# Substitutions in a minibinder designed against an MmcB family DNA repair protein

The target is an MmcB family DNA repair protein from Rhodobacterales.

Target sequence: MNNLSLKLQAGQLLARGVCRHLLTHNFTSLEEFTPERGKRVDVMAIGPKGEIWVIECKSGREDFRSDHKWRGYLEWCNRFFWAVDDMFPLELLPEDTGLIIADSYGAEVV

Starting binder: NRRRRRREEYAENQNPEVTREIFEEAGFSASEELSEEEIEEMRELLREYGFSSPRAKIFVEAYRRQ

Computed backbone of the complex, before any changes:
Amino acid sequence: MNNLSLKLQAGQLLARGVCRHLLTHNFTSLEEFTPERGKRVDVMAIGPKGEIWVIECKSGREDFRSDHKWRGYLEWCNRFFWAVDDMFPLELLPEDTGLIIADSYGAEVV
Amino acid sequence: NRRRRRREEYAENQNPEVTREIFEEAGFSASEELSEEEIEEMRELLREYGFSSPRAKIFVEAYRRQ
């Protein structure tokens, strides 16, 4: 019961840090955007020149392993990133995607 | 021709500031509660400026949540 709720809260805190960071770089961020039925993106961001970033926030190994739909978001963006905290096992992440290290207060694009 | 040149500039610079200008010129306001019909009209308007359907959807939602 609370385990799933804690994972959702952790992901939402990552998204908050990402959006705070991107705001300082003049991005416009949309949290939990649904580009089409059945697809919900944790953060969809629009850069000052109109570039589209999709950022999926993952709080741990099981959270990442259960995400089977992320490749479908690639058609909606110019760049795709995983946002994780500094404890996340980075070796799980695909090599051809971007990486953001975040917490609830900010982020760093790697 | 300034009107044609402006549309070309907007099509080449599809960003939030341009979409705001397009919507304001067409009489939409972010401070108003938008109906589903208005949202679709705004998406169609952006498509007239060369936005793809996915981009139009994203940019209208960004304007709406403003």

All structures here are computed rather than measured, and every statement about binding is a prediction from the modelled interface.

## Trial 1: I58G/E61F

Substituting I58G/E61F in the binder's fourth helix greatly reduced predicted binding. I58 had rested against the target's F33, M44, I46, I52 and W76, and E61 against its L30 and F33. The variant could not be placed reliably. Glycine probably emptied a hydrophobic site and loosened the helix, though F61 may have contributed.

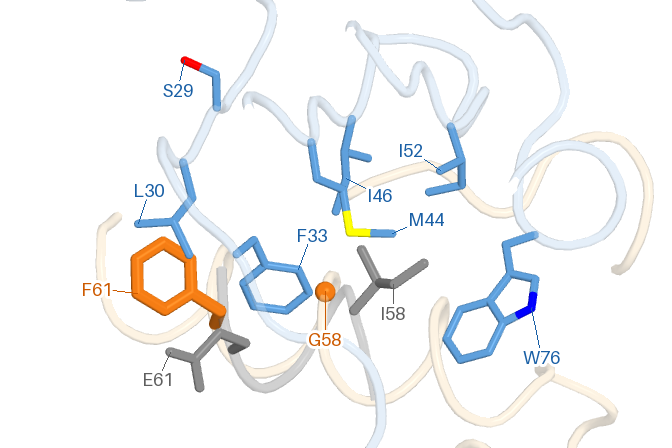
I58G/E61F near target L30, F33, M44, I46, I52 and W76, with old side chains gray, new ones orange and target residues blue. In every panel, a dashed line is a polar contact in that particular model; a bond that most other predictions lack is treated as absent in the text.

## Trial 2: N15S/R65M

With N15S/R65M, predicted binding was weaker. Loop residue 15 still touched target K49. In helix 4, M65 kept arginine's contact with target L30 but could not replace its hydrogen bond to the target's E31 backbone, a plausible cause of the decline. Binder A62 also lost L30.

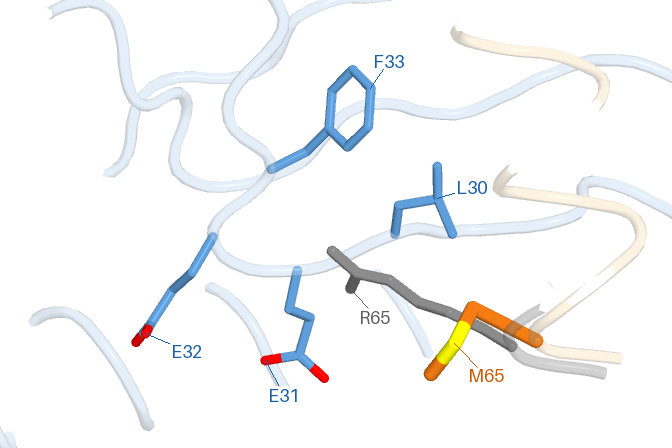
R65M beside target L30, E31, E32 and F33.

## Trial 3: I58R

I58R was predicted to be strongly deleterious. No dependable binding arrangement emerged. Arginine presumably brought a charge into the nonpolar patch that isoleucine had covered, where giving up water would be costly.

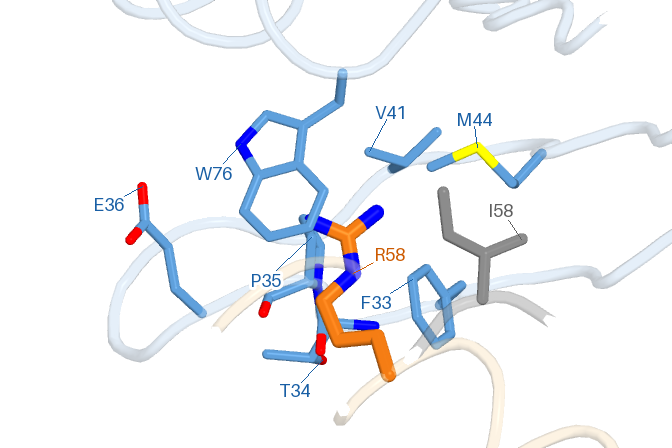
I58R laid onto the parent's pose, near target F33, P35, V41, M44 and W76.

## Trial 4: K57F/E61L

The K57F/E61L variant was expected to be a much weaker binder. In helix 4, K57 had lain against target P35 and hydrogen-bonded to its backbone, next to E61 on target L30 and F33. The variant's position was too uncertain to read new contacts or assign blame.

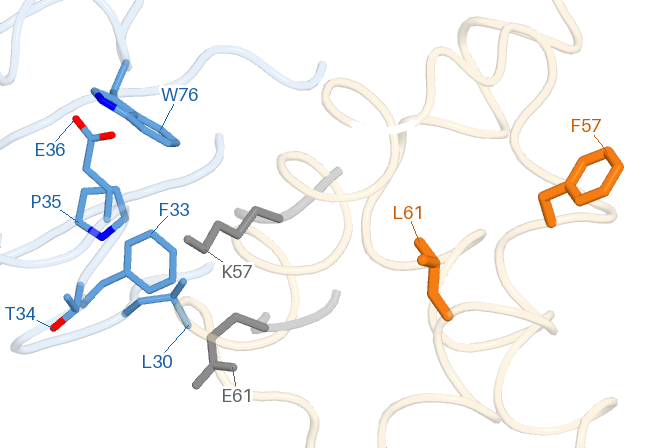
K57F/E61L laid onto the parent's pose, near target L30, F33, P35 and W76.

## Trial 5: P54S

P54S improved predicted binding and became the parent sequence. Both proline and serine touched target W76, so the contacts do not explain the gain. Serine may have allowed this part of helix 4 to settle more comfortably than the rigid proline ring did.

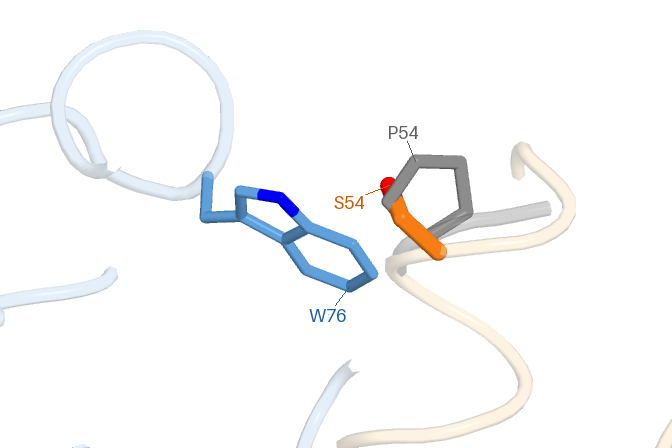
P54S beside target W76.

## Trial 6: K57R/R65Q

The modelled interface deteriorated with K57R/R65Q. R57 preserved the hydrogen bond to the target's P35 backbone but no longer packed against that residue. Q65 stayed on target L30 without reaching the E31 backbone, and binder A62 left L30. The losses around position 65 echoed trial 2, although either substitution could have been responsible.

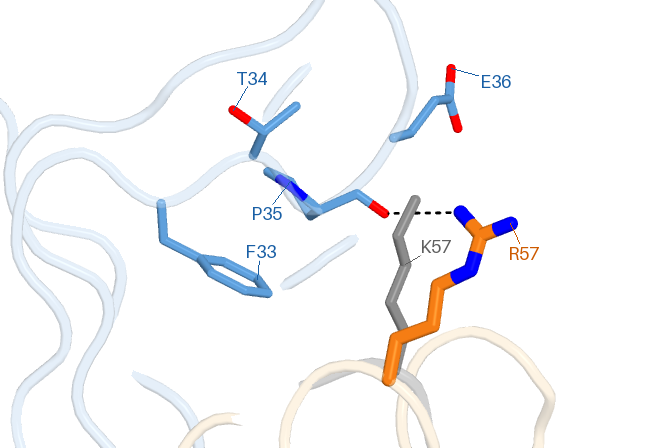
K57R beside target F33, T34, P35 and E36.

## Trial 7: E61I/R65G

Predicted binding fell sharply for E61I/R65G. I61 retained glutamate's contacts with target L30 and F33, but G65 gave up both L30 and the hydrogen bond to target E31, and binder A62 again lost L30. Removing arginine probably released an anchor, while both new residues may have destabilized the helix.

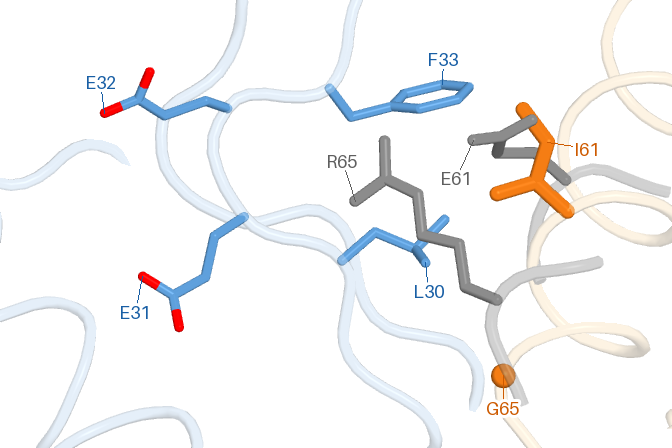
E61I/R65G near target L30, E31, E32 and F33.

## Trial 8: N15T/K57I

N15T/K57I gave stronger predicted binding, and both substitutions entered the parent sequence. T15 remained against target K49. I57 gave up the backbone hydrogen bond but lay against both target P35 and W76, ring faces that suit an aliphatic side chain. That packing may explain the gain, though T15 was not tested separately. The improvement came despite binder I58 losing target F33 and binder A62 losing target L30.

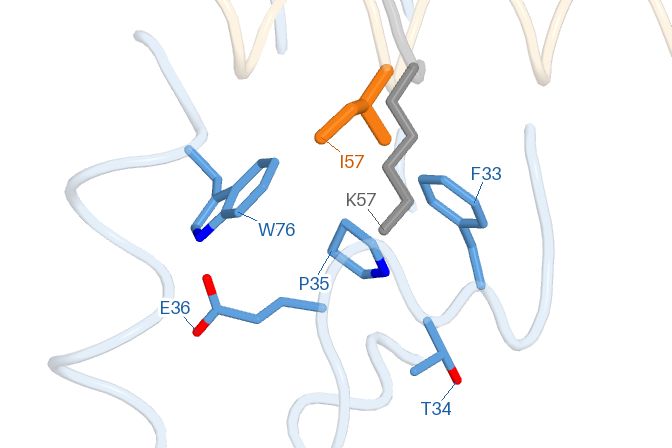
K57I near target F33, P35 and W76.

## Trial 9: I58V/F59V

I58V/F59V reduced predicted binding. V58 still reached target M44, I46, I52 and W76. Its helix 4 neighbor V59 only grazed I46, whereas phenylalanine had covered I46 and I52. Binder R55 gained a contact with I52, but the smaller pair probably left this hydrophobic surface underfilled.

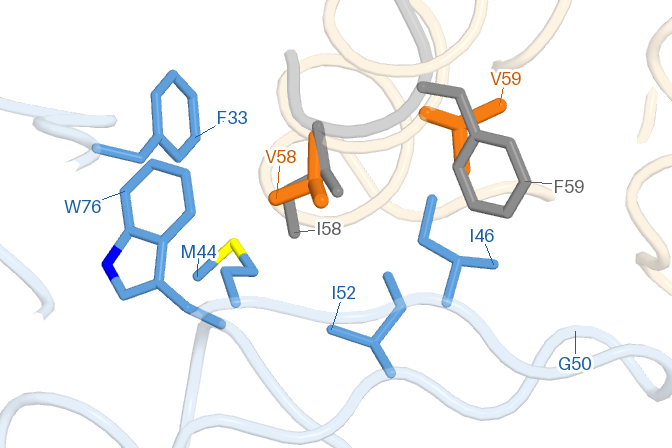
I58V/F59V near target M44, I46, I52 and W76.

## Trial 10: I58M

I58M was expected to make a far weaker binder. Methionine kept target M44, I52 and W76 but exchanged I46 for F33, and binder S54 came away from W76. Hydrophobicity alone was evidently insufficient: the site seemed to prefer isoleucine's compact, branched shape to a longer, flexible chain.

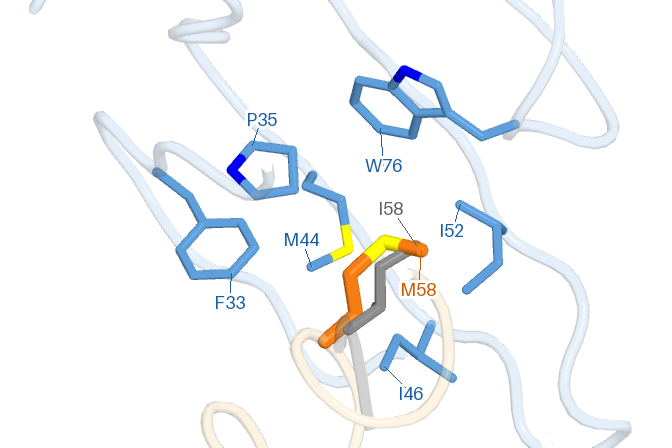
I58M near target F33, M44, I46, I52 and W76.

## Trial 11: V18T/S54K

The modelled interface improved with V18T/S54K, which became the parent sequence. Position 18, in helix 2, made no consistent target contact before or after. K54 extended serine's contact with target W76 to include E75, and binder T15 picked up target P48. Lysine seems the likelier contributor, since it can lay its methylenes on tryptophan with its charge near glutamate, but an indirect effect of T18 remains possible.

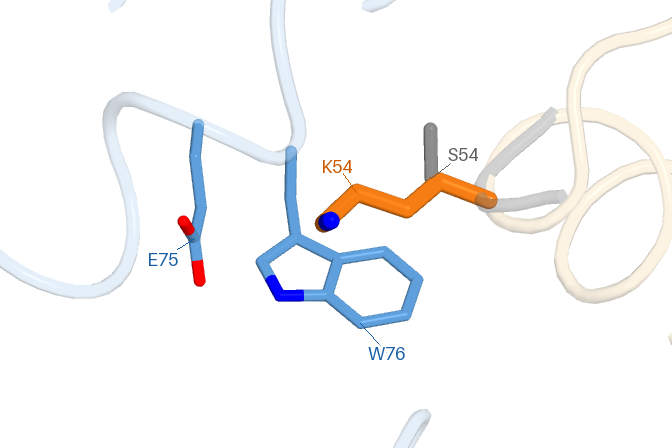
S54K beside target E75 and W76.

## Trial 12: P16W/E61L

P16W/E61L was predicted to be highly deleterious. In helix 2, W16 touched target I46 as proline had, gaining no partners for its bulk, while binder T15 lost target P48. L61 shifted from target L30 and F33 to F33 and P35. Either change could have disturbed the fit.

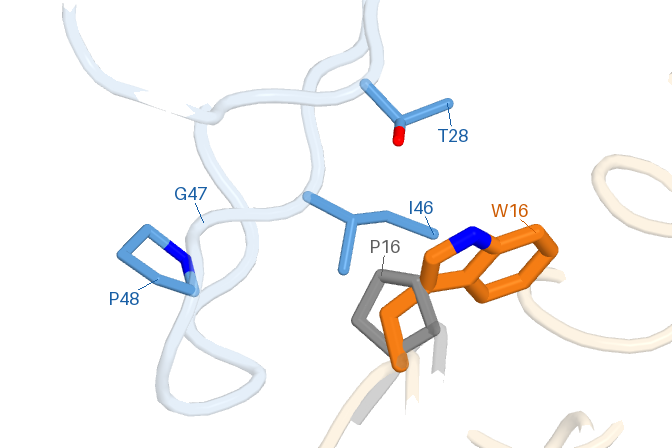
P16W near target T28, I46, G47 and P48.

## Trial 13: I57V/E61R

Predicted binding was weaker after I57V/E61R. V57 kept target P35 and W76, and R61 kept target L30 and F33, yet binder R65 lost its hydrogen bond to the target's E31 backbone. Positions 61 and 65 lie a helical turn apart, so glutamate may have oriented R65 where a second arginine would repel it. The smaller V57 could also have mattered.

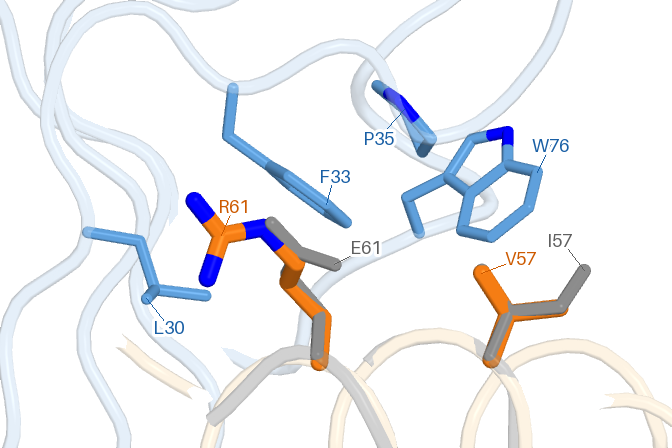
I57V/E61R near target L30, F33, P35 and W76.

## Trial 14: P16S

P16S left predicted binding essentially unchanged and was not carried forward. Serine only brushed target T28 and I46, replacing proline's firmer contact with I46. Binder T15 lost target P48, while binder A62 regained target L30. Proline's packing therefore appeared dispensable.

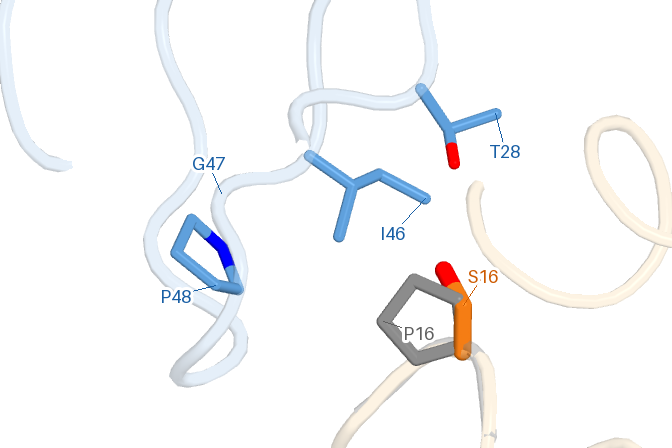
P16S near target T28, I46, G47 and P48.

## Trial 15: E61W

E61W on its own reduced predicted binding. Tryptophan touched target F33 but not L30, and binder R65 again lost its hydrogen bond to the target's E31 backbone. This supported the idea that E61 helps position R65, something a larger hydrophobic surface did not make up for.

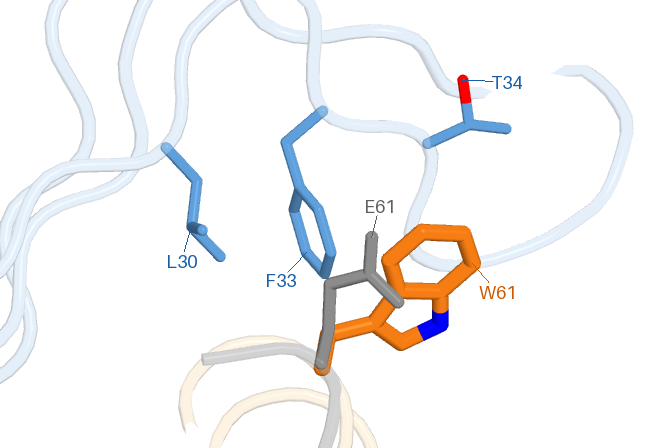
E61W beside target L30, F33 and T34.

## Trial 16: K54F

The modelled interface deteriorated severely with K54F. Phenylalanine kept target W76 but traded E75 for P35. Binder I57 and I58 both lost W76, and binder F59 lost target I52, which binder R55 now touched. The rigid ring probably competed for W76 and displaced the neighboring hydrophobic side chains.

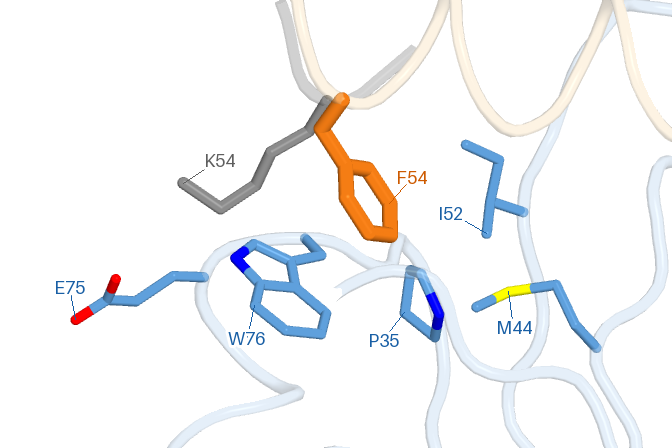
K54F near target P35, M44, I52, E75 and W76.

## Trial 17: Q14S/E61Y

Q14S/E61Y made predicted binding much weaker. The variant had no trustworthy placement on the target. Loop residue Q14 had only skimmed target K49 and G50, so suspicion falls more on replacing E61 over target L30 and F33, though the pair was not separated.

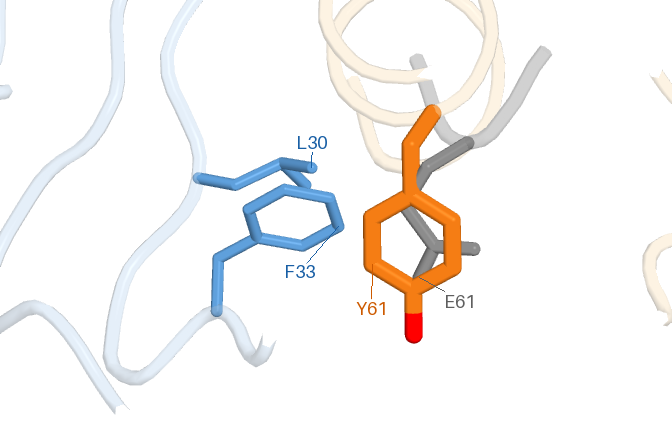
E61Y beside target L30 and F33.

## Trial 18: P16A/K54R

P16A/K54R was predicted to be about neutral, and the parent sequence was retained. R54 kept target E75 and W76 and formed a salt bridge with E75. A16, like serine earlier, made only glancing contact with target T28 and I46, and binder T15 lost target P48. Since P16S had been neutral, the salt bridge probably added little over lysine.

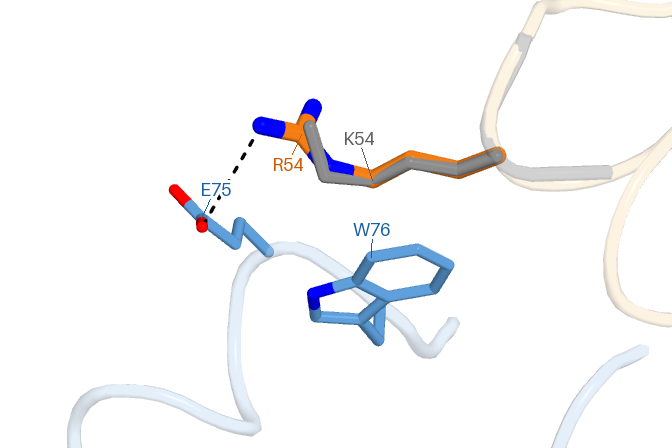
K54R beside target E75 and W76.

## Trial 19: F59R

Predicted binding was greatly reduced by F59R. Arginine kept target I46 and hydrogen-bonded to the target's G50 backbone, but abandoned I52. Binder T15 lost target P48, while binder P16 gained it and binder A62 gained target L30. These additions apparently could not compensate for replacing an aromatic ring with a charge on a nonpolar surface.

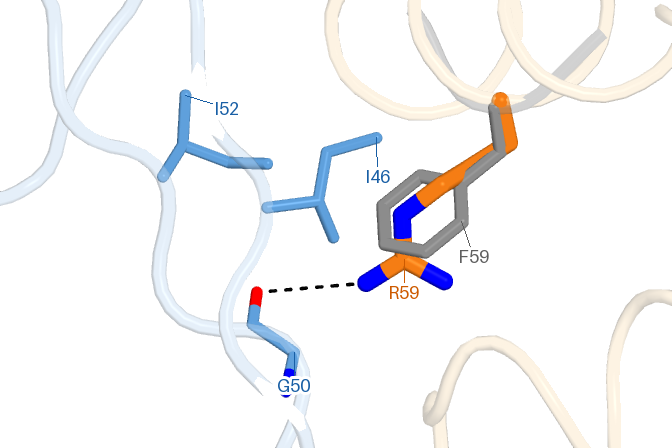
F59R near target I46, G50 and I52.

## What the target wants from a binder

The best design came from trial 11 and carried N15T/V18T/P54K/K57I. It had a confidently modelled interface and was expected to bind far more strongly than the starting design.

Final binder: NRRRRRREEYAENQTPETTREIFEEAGFSASEELSEEEIEEMRELLREYGFSSKRAIIFVEAYRRQ

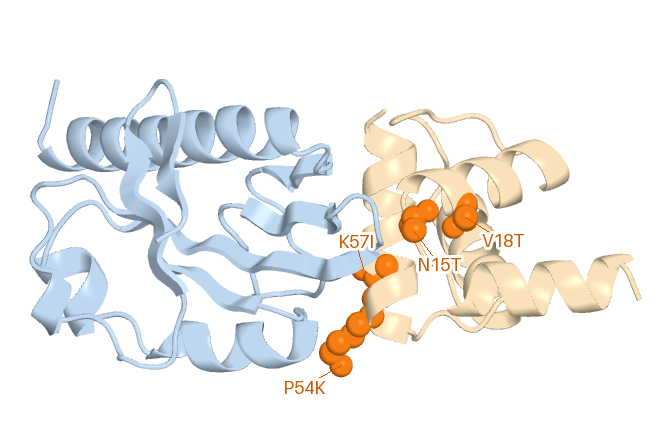
The final complex, with the target pale blue, the binder pale orange and side chains that differ from the start as orange spheres.

The predictions favor an interface carried by helix 4, with I58 on the target's M44, I46, I52 and W76 and F59 on its I46 and I52. Arginine at either position, methionine at 58 and variants shrinking these side chains all fared worse.

Around target W76, they favor isoleucine at binder 57, which also covers target P35, and a flexible, positive side chain at 54 reaching target E75. Lysine and arginine looked comparable there, while phenylalanine should be avoided.

Along target L30, E31 and F33, they favor keeping binder E61 and R65, including R65's hydrogen bond to the E31 backbone. Every variant replacing either did worse, although most carried a second substitution. Binder R55 hydrogen-bonded to the target's G50 backbone but was never varied.

At the periphery, binder T15 touched target P48 and K49, and position 16 tolerated small residues. The predictions gave no support for aromatic bulk at binder 16, 54 or 61, or for trading the hydrophobic packing at 59 for a hydrogen bond.